# Antibody edits against the Calditrichota UPF0102 protein

The site on UPF0102 protein D6715_14085, from Calditrichota, posed a mixed chemical problem. Aromatic and aliphatic side chains lay among charged residues and exposed backbone, so an antibody Fv had to cover greasy surface without stranding polar groups. All structures and binding changes here came from computation, not experiment.

Target: MPGRKQKTGDWGEEVAVRYLLSKGFQILERNYRGEYGGEIDIIAREGNQVVFVEVKSGRTGAYGPPEERITRRKQRQLYKIAGQYIQEHPELKTDFRFDAVIVDGTRNRFEIRHYRNAFYL

Starting Fv: VH: EVQLVQSGAEVKKPGESLKISCKGSGYTFTNYFIGWVRQMPGKGLEWMGMINPDNGHTRYSPSFQGQVTISADKSITTAYLQWSSLKASDTAMYYCARRVNALSRPYDFPWGQGTLVTVSS VL: DIVMTQTPLSSPVTLGQPASISCRSSQSVLNIIGILLLSWLQQRPGQPPRLLIYKASNRFSGVPDRFSGSGAGTDFTLKISRVEAEDVGVYYCMQDSQEPVTFGGGTKVEIK

Predicted complex (target, then binder):
Amino acid sequence: MPGRKQKTGDWGEEVAVRYLLSKGFQILERNYRGEYGGEIDIIAREGNQVVFVEVKSGRTGAYGPPEERITRRKQRQLYKIAGQYIQEHPELKTDFRFDAVIVDGTRNRFEIRHYRNAFYL
Amino acid sequence: EVQLVQSGAEVKKPGESLKISCKGSGYTFTNYFIGWVRQMPGKGLEWMGMINPDNGHTRYSPSFQGQVTISADKSITTAYLQWSSLKASDTAMYYCARRVNALSRPYDFPWGQGTLVTVSS
Amino acid sequence: DIVMTQTPLSSPVTLGQPASISCRSSQSVLNIIGILLLSWLQQRPGQPPRLLIYKASNRFSGVPDRFSGSGAGTDFTLKISRVEAEDVGVYYCMQDSQEPVTFGGGTKVEIK
Repeated sequence: MPGRKQKTGDWGEEVAVRYLLSKGFQILERNYRGEYGGEIDIIAREGNQVVFVEVKSGRTGAYGPPEERITRRKQRQLYKIAGQYIQEHPELKTDFRFDAVIVDGTRNRFEIRHYRNAFYL
Repeated sequence: EVQLVQSGAEVKKPGESLKISCKGSGYTFTNYFIGWVRQMPGKGLEWMGMINPDNGHTRYSPSFQGQVTISADKSITTAYLQWSSLKASDTAMYYCARRVNALSRPYDFPWGQGTLVTVSS
Repeated sequence: DIVMTQTPLSSPVTLGQPASISCRSSQSVLNIIGILLLSWLQQRPGQPPRLLIYKASNRFSGVPDRFSGSGAGTDFTLKISRVEAEDVGVYYCMQDSQEPVTFGGGTKVEIK
């Protein structure tokens, strides 16, 4: 396994994946990298909609609206990476959205909050 | 089939309050922003603002900030447009519309049938 | 705010003849990944607006091929190659590249 920091991100992402699967999502990609940097943590399908998911995890419990957690700069970066994915998948004839999944706590004790359509660009 | 069904026409006097509704069906209501558009008699279209029905966050056009309240009740898949004190100049047709992400394929922009509001002494 | 300027305000047309509507934006309607977020809407008398053209030149599903959109930069055109009676109404351009969403002032197409 990679270092502690990557392992911490991996546990939160694994929780998010299991959560999304339990809600009937299909996981399409994980850790999809942008050509010019950054990544989308999870790309999933819910029915007719492809969902780009940002995962935040940890114990630092302050949880405001998604706008406060995901900066405008990060939102623009995610939008560019999503565009790259869509260009690579011309077969996708569907709606798209951006969600956030917050995993608050530790590997052994956590709560999940799922923000659908967490930001609009 | 996506449908946005608006409440019926209203005849009001200046100073009265009013709340009109837009009920969405045929899609997952919390996955899409709902916007409101004003059309004054014989005039064009004006964007008033929009709401994320999942979390209730709103964004208003500057000329409508403080003039109306946009809200939603996701438990009944309904968005609202509300005035605390109507003016004669609020006489107009009001439309709701469901937005999609600019990356969606196909792009769609469904509209409600409109609610005529008449404010006269 | 992006100002959308439409011309003409009124376009009386003989049945079967073409109509052409111009829309100029005060600034670019490209979003951050290079998509032109310029749409054309049709509002028939007594009806809500409906989408005709999206992303400058794409016909929405079910829109007759006599409708076409073109343009680049800040100048956009909607053309109706042969106007039919059902085409009577008001046409709006709309930009959705930045908030607030803004519309042109409208062009009334009518049969003379």

Numbering runs sequentially along each chain. Antibody residues carry VH or VL, and unmarked residues belong to the target.

## 1. VL I33D

VL I33, in CDR-L1, rested against Y79 and K80 on a target helix. Replacing it with aspartate brought a large predicted loss. No reliable pose emerged, but a short, charged group probably suited the ring and the lysine's hydrocarbon stem poorly.

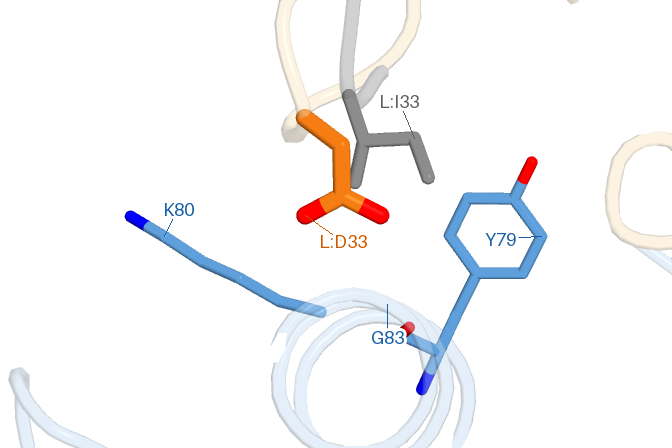
VL I33D is shown near Y79, K80 and G83, with the old side chain gray, the new one orange and target residues blue. Throughout, dashed lines are the polar contacts of just the one model drawn; the text counts only contacts that most of the models share.

## 2. VL I33Y

This step put tyrosine in place of the same isoleucine against Y79 and K80. Predicted affinity fell. Tyrosine still touched both, while elsewhere one hydrogen bond formed and another broke. Together, the two substitutions suggested a preference for compact aliphatic bulk.

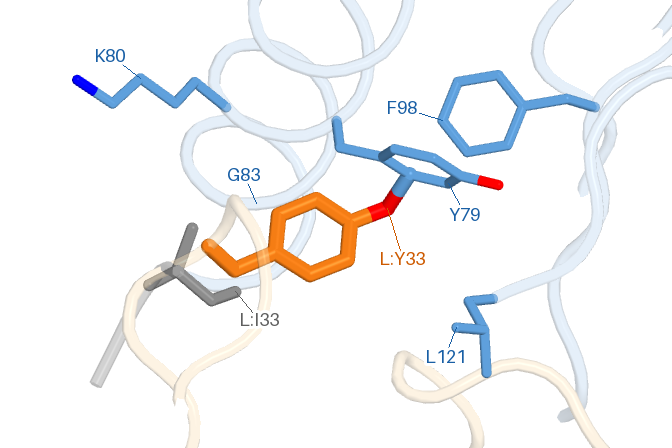
VL I33Y is shown with Y79, K80, G83, F98 and L121.

## 3. VH R105L and VL N31R

Leucine replaced VH R105 in CDR-H3, which hydrogen-bonded to the backbone of I86, H89, L92 and T94. Arginine replaced VL N31, a CDR-L1 hydrogen-bond partner of Y79. The pair gave a predicted loss and could not be placed with confidence. Lost polar contacts were a plausible cause, though neither edit was isolated.

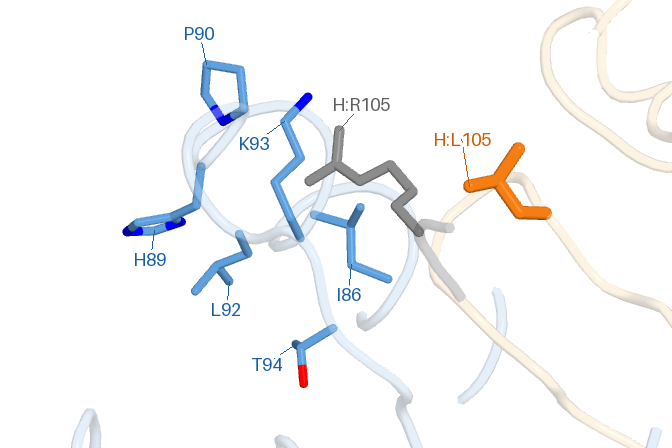
VH R105L is laid onto the earlier pose beside I86, H89, L92 and T94.

## 4. VH F109M and VL L37A

Neither VH F109 in CDR-H3 nor VL L37 in CDR-L1 touched the target consistently. With methionine and alanine in their places, predicted affinity fell. The new residues also lacked steady contacts, and VH N101 gained contact with Y120, so the interface did not explain the loss. The originals may have supported the loops.

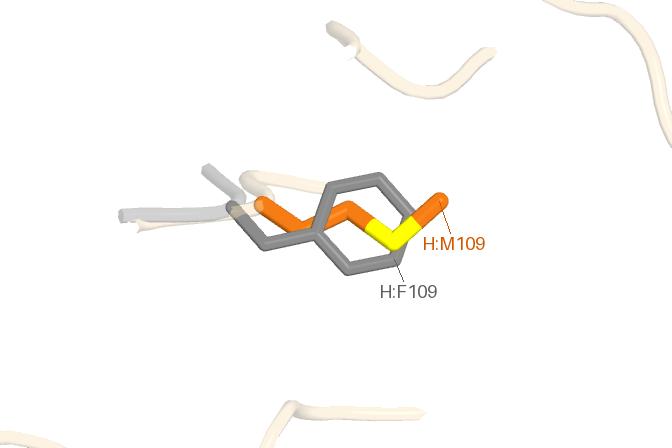
VH F109M is shown with no target residue close enough to draw.

## 5. VH S104D

VH S104 in CDR-H3 hydrogen-bonded to D95 and the backbone of F96. Aspartate there produced a predicted loss. The pose was uncertain, but repulsion between the new carboxylate and D95 was a likely reason.

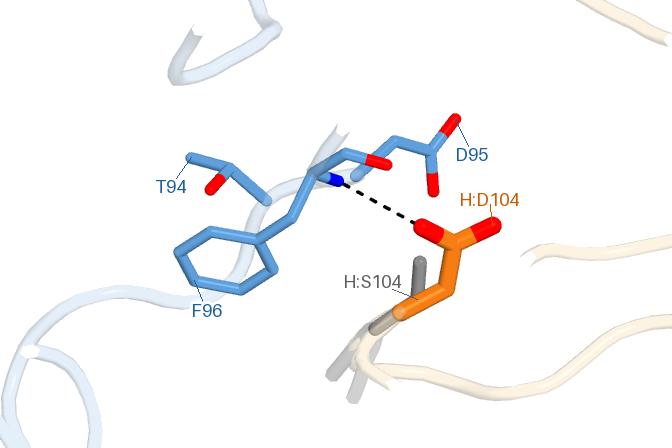
VH S104D is shown beside T94, D95 and F96.

## 6. VH F33V

Valine replaced the CDR-H1 ring of VH F33, which lay against N117 and Y120. Predicted affinity was essentially unchanged, and the edit was not kept. Valine touched only Y120, and VH S104 lost its bond to D95. A smaller hydrophobic group apparently sufficed here.

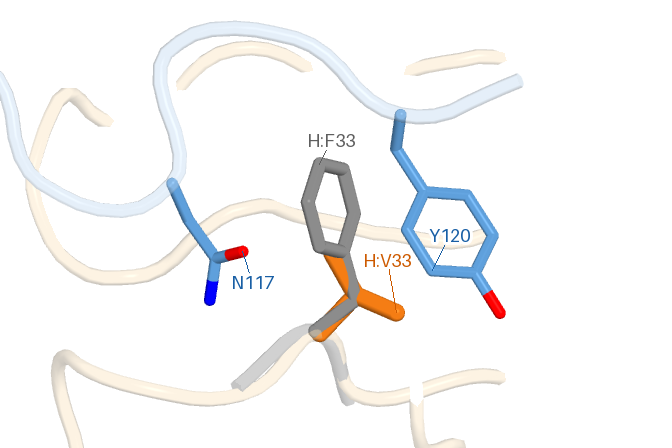
VH F33V is shown with N117 and Y120.

## 7. VH Y32V and VH R99L

VH Y32 in CDR-H1 hydrogen-bonded to Q49 and D95, while VH R99 in CDR-H3 bonded to and lay against Y120. Changing them to valine and leucine made predicted affinity fall sharply. No dependable pose remained, perhaps because neither new side chain could form hydrogen bonds.

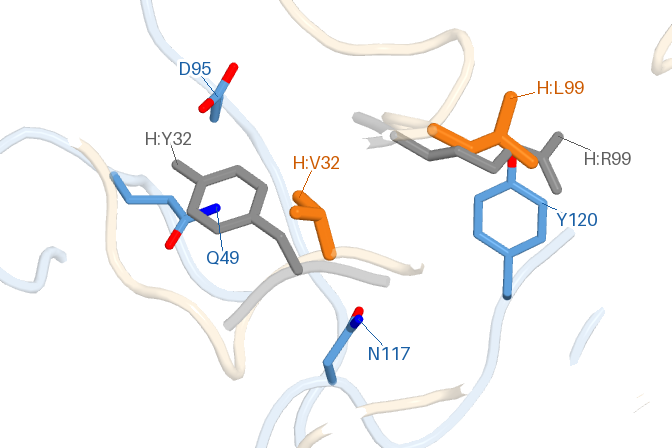
VH Y32V and VH R99L are shown with Q49, D95, N117 and Y120.

## 8. VH Y32V

This step changed only the tyrosine that met Q49 and D95. The result was a predicted loss, milder than the pair's, again with an unresolved pose. The comparison suggested that both VH Y32 and VH R99 contributed.

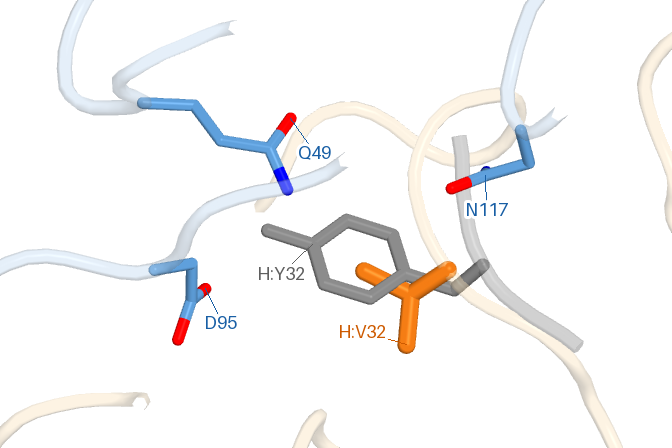
VH Y32V is shown near Q49, D95 and N117.

## 9. VH R105E and VH P106R

Glutamate replaced the backbone-binding VH R105, and arginine replaced VH P106, which only grazed K93, T94 and D95. Predicted affinity held about level, so the starting Fv remained the working design. VH E105 formed a salt bridge with K93, and VH R106 brushed D95. New contacts, including VH L103 against F98, may have offset those lost.

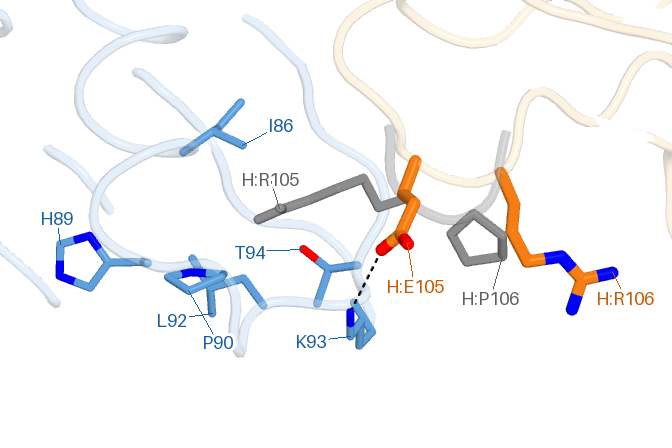
VH R105E and VH P106R are shown with I86, H89, L92, K93 and T94.

## 10. VH A102L

VH A102 in CDR-H3 made only glancing contact with Y79. Enlarging it to leucine caused a large predicted loss. With no trustworthy pose, the reason stayed uncertain, but a branched, wholly nonpolar group may have fitted badly near Y79, Y120 and L121.

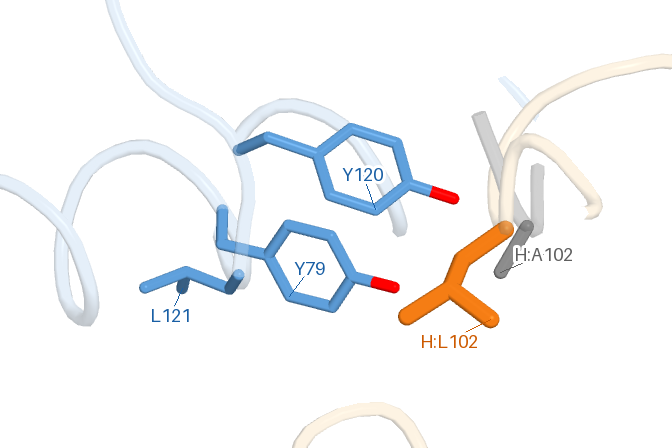
VH A102L is shown among Y79, Y120 and L121.

## 11. VH V100N

Asparagine replaced VH V100, a CDR-H3 residue that scarcely reached D95 and Y120. Predicted affinity rose, and the edit entered the working design. VH N100 hydrogen-bonded to D95 and, through its backbone, to Y120. An amide donor beside the carboxylate probably outweighed the bonds lost from VH S104 to D95 and from VH R105 to H89 and L92.

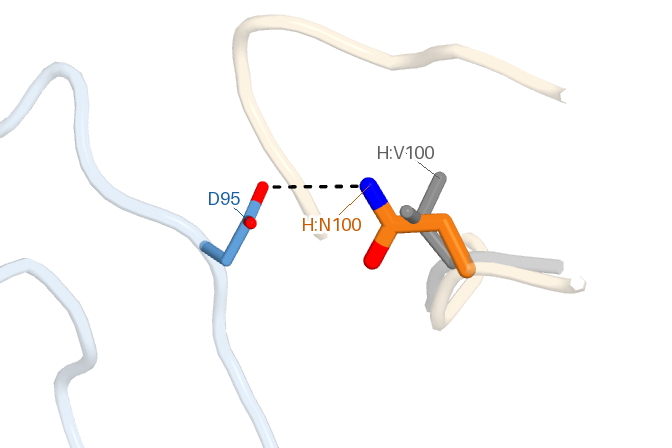
VH V100N is shown beside D95.

## 12. VH A102N

VH A102, now without a steady target contact, became asparagine. This gave a predicted gain and was carried forward. VH N102 lay against Y120 and hydrogen-bonded to Y79 and the backbone of L121. Since asparagine approaches leucine in size, polarity likely mattered, although leucine had been tried without VH N100.

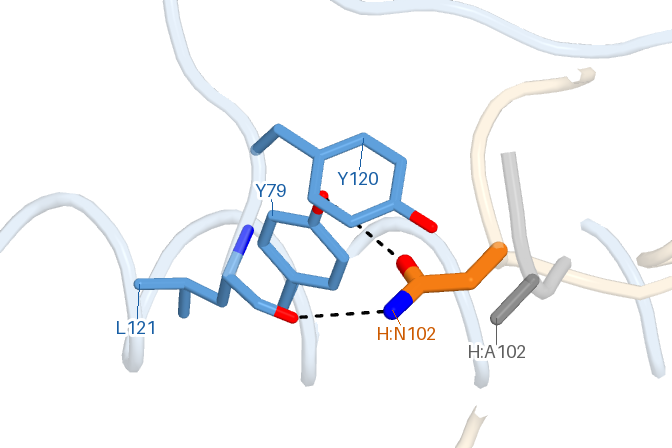
VH A102N is shown among Y79, Y120 and L121.

## 13. VH N102Y and VL E99V

Tyrosine replaced VH N102 amid Y79, Y120 and L121, and valine replaced VL E99, which skimmed Y120 from CDR-L3. Predicted affinity fell steeply, and no convincing pose was found. Crowding by the new ring seemed plausible, but the two effects could not be separated.

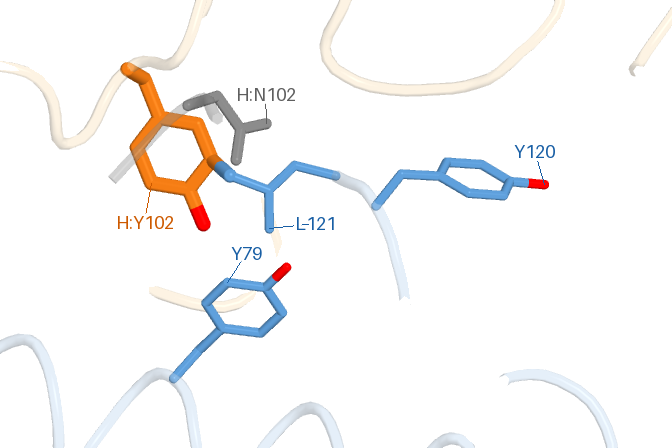
VH N102Y is shown with Y79, Y120 and L121.

## 14. VL D96L and VL E99L

Two CDR-L3 acids became leucines: VL D96, which hydrogen-bonded to Y120, and VL E99, which lightly touched it. A predicted gain followed, and both edits joined the working design. VL L99 settled against Y120, while VL L96 hardly reached it. A less charged, greasier surround may have suited the ring, though neither edit could be credited alone.

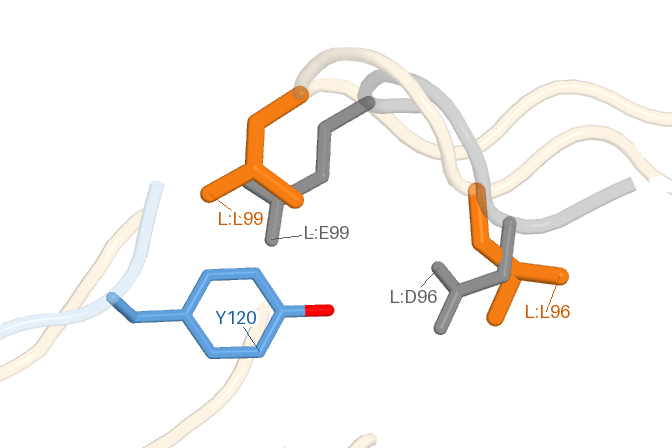
VL D96L and VL E99L are shown with Y120.

## The final design and what the target favored

The best design carried VH V100N, VH A102N, VL D96L and VL E99L, for a large predicted gain over the start and a confidently modelled interface.

Final Fv: VH: EVQLVQSGAEVKKPGESLKISCKGSGYTFTNYFIGWVRQMPGKGLEWMGMINPDNGHTRYSPSFQGQVTISADKSITTAYLQWSSLKASDTAMYYCARRNNNLSRPYDFPWGQGTLVTVSS VL: DIVMTQTPLSSPVTLGQPASISCRSSQSVLNIIGILLLSWLQQRPGQPPRLLIYKASNRFSGVPDRFSGSGAGTDFTLKISRVEAEDVGVYYCMQLSQLPVTFGGGTKVEIK

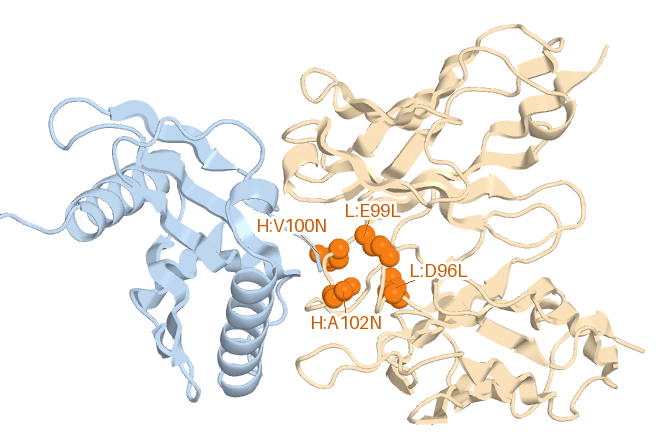
The final complex is shown with the target pale blue, the binder pale orange and the changed side chains as orange spheres.

The predictions favored hydrogen-bonding side chains facing Q49, D95 and their neighbors, supplied by VH N31, VH Y32 and VH N100. Around Y120 they favored a mixture: arginine at VH 99, a small amide at VH 102, a hydrophobic group at VH 33, and the leucine pair at VL 96 and VL 99. Aliphatic VL I32, VL I33 and VH L103 covered the helix bearing Y79, though only VL I33 was varied.

They disfavored aspartate at VH 104, aspartate or tyrosine at VL 33, bulky hydrophobic groups at VH 102, and aliphatic replacements for VH Y32 and VH R99. Trimming VH F109 and VL L37 together also lowered predicted affinity, even though neither held the target directly.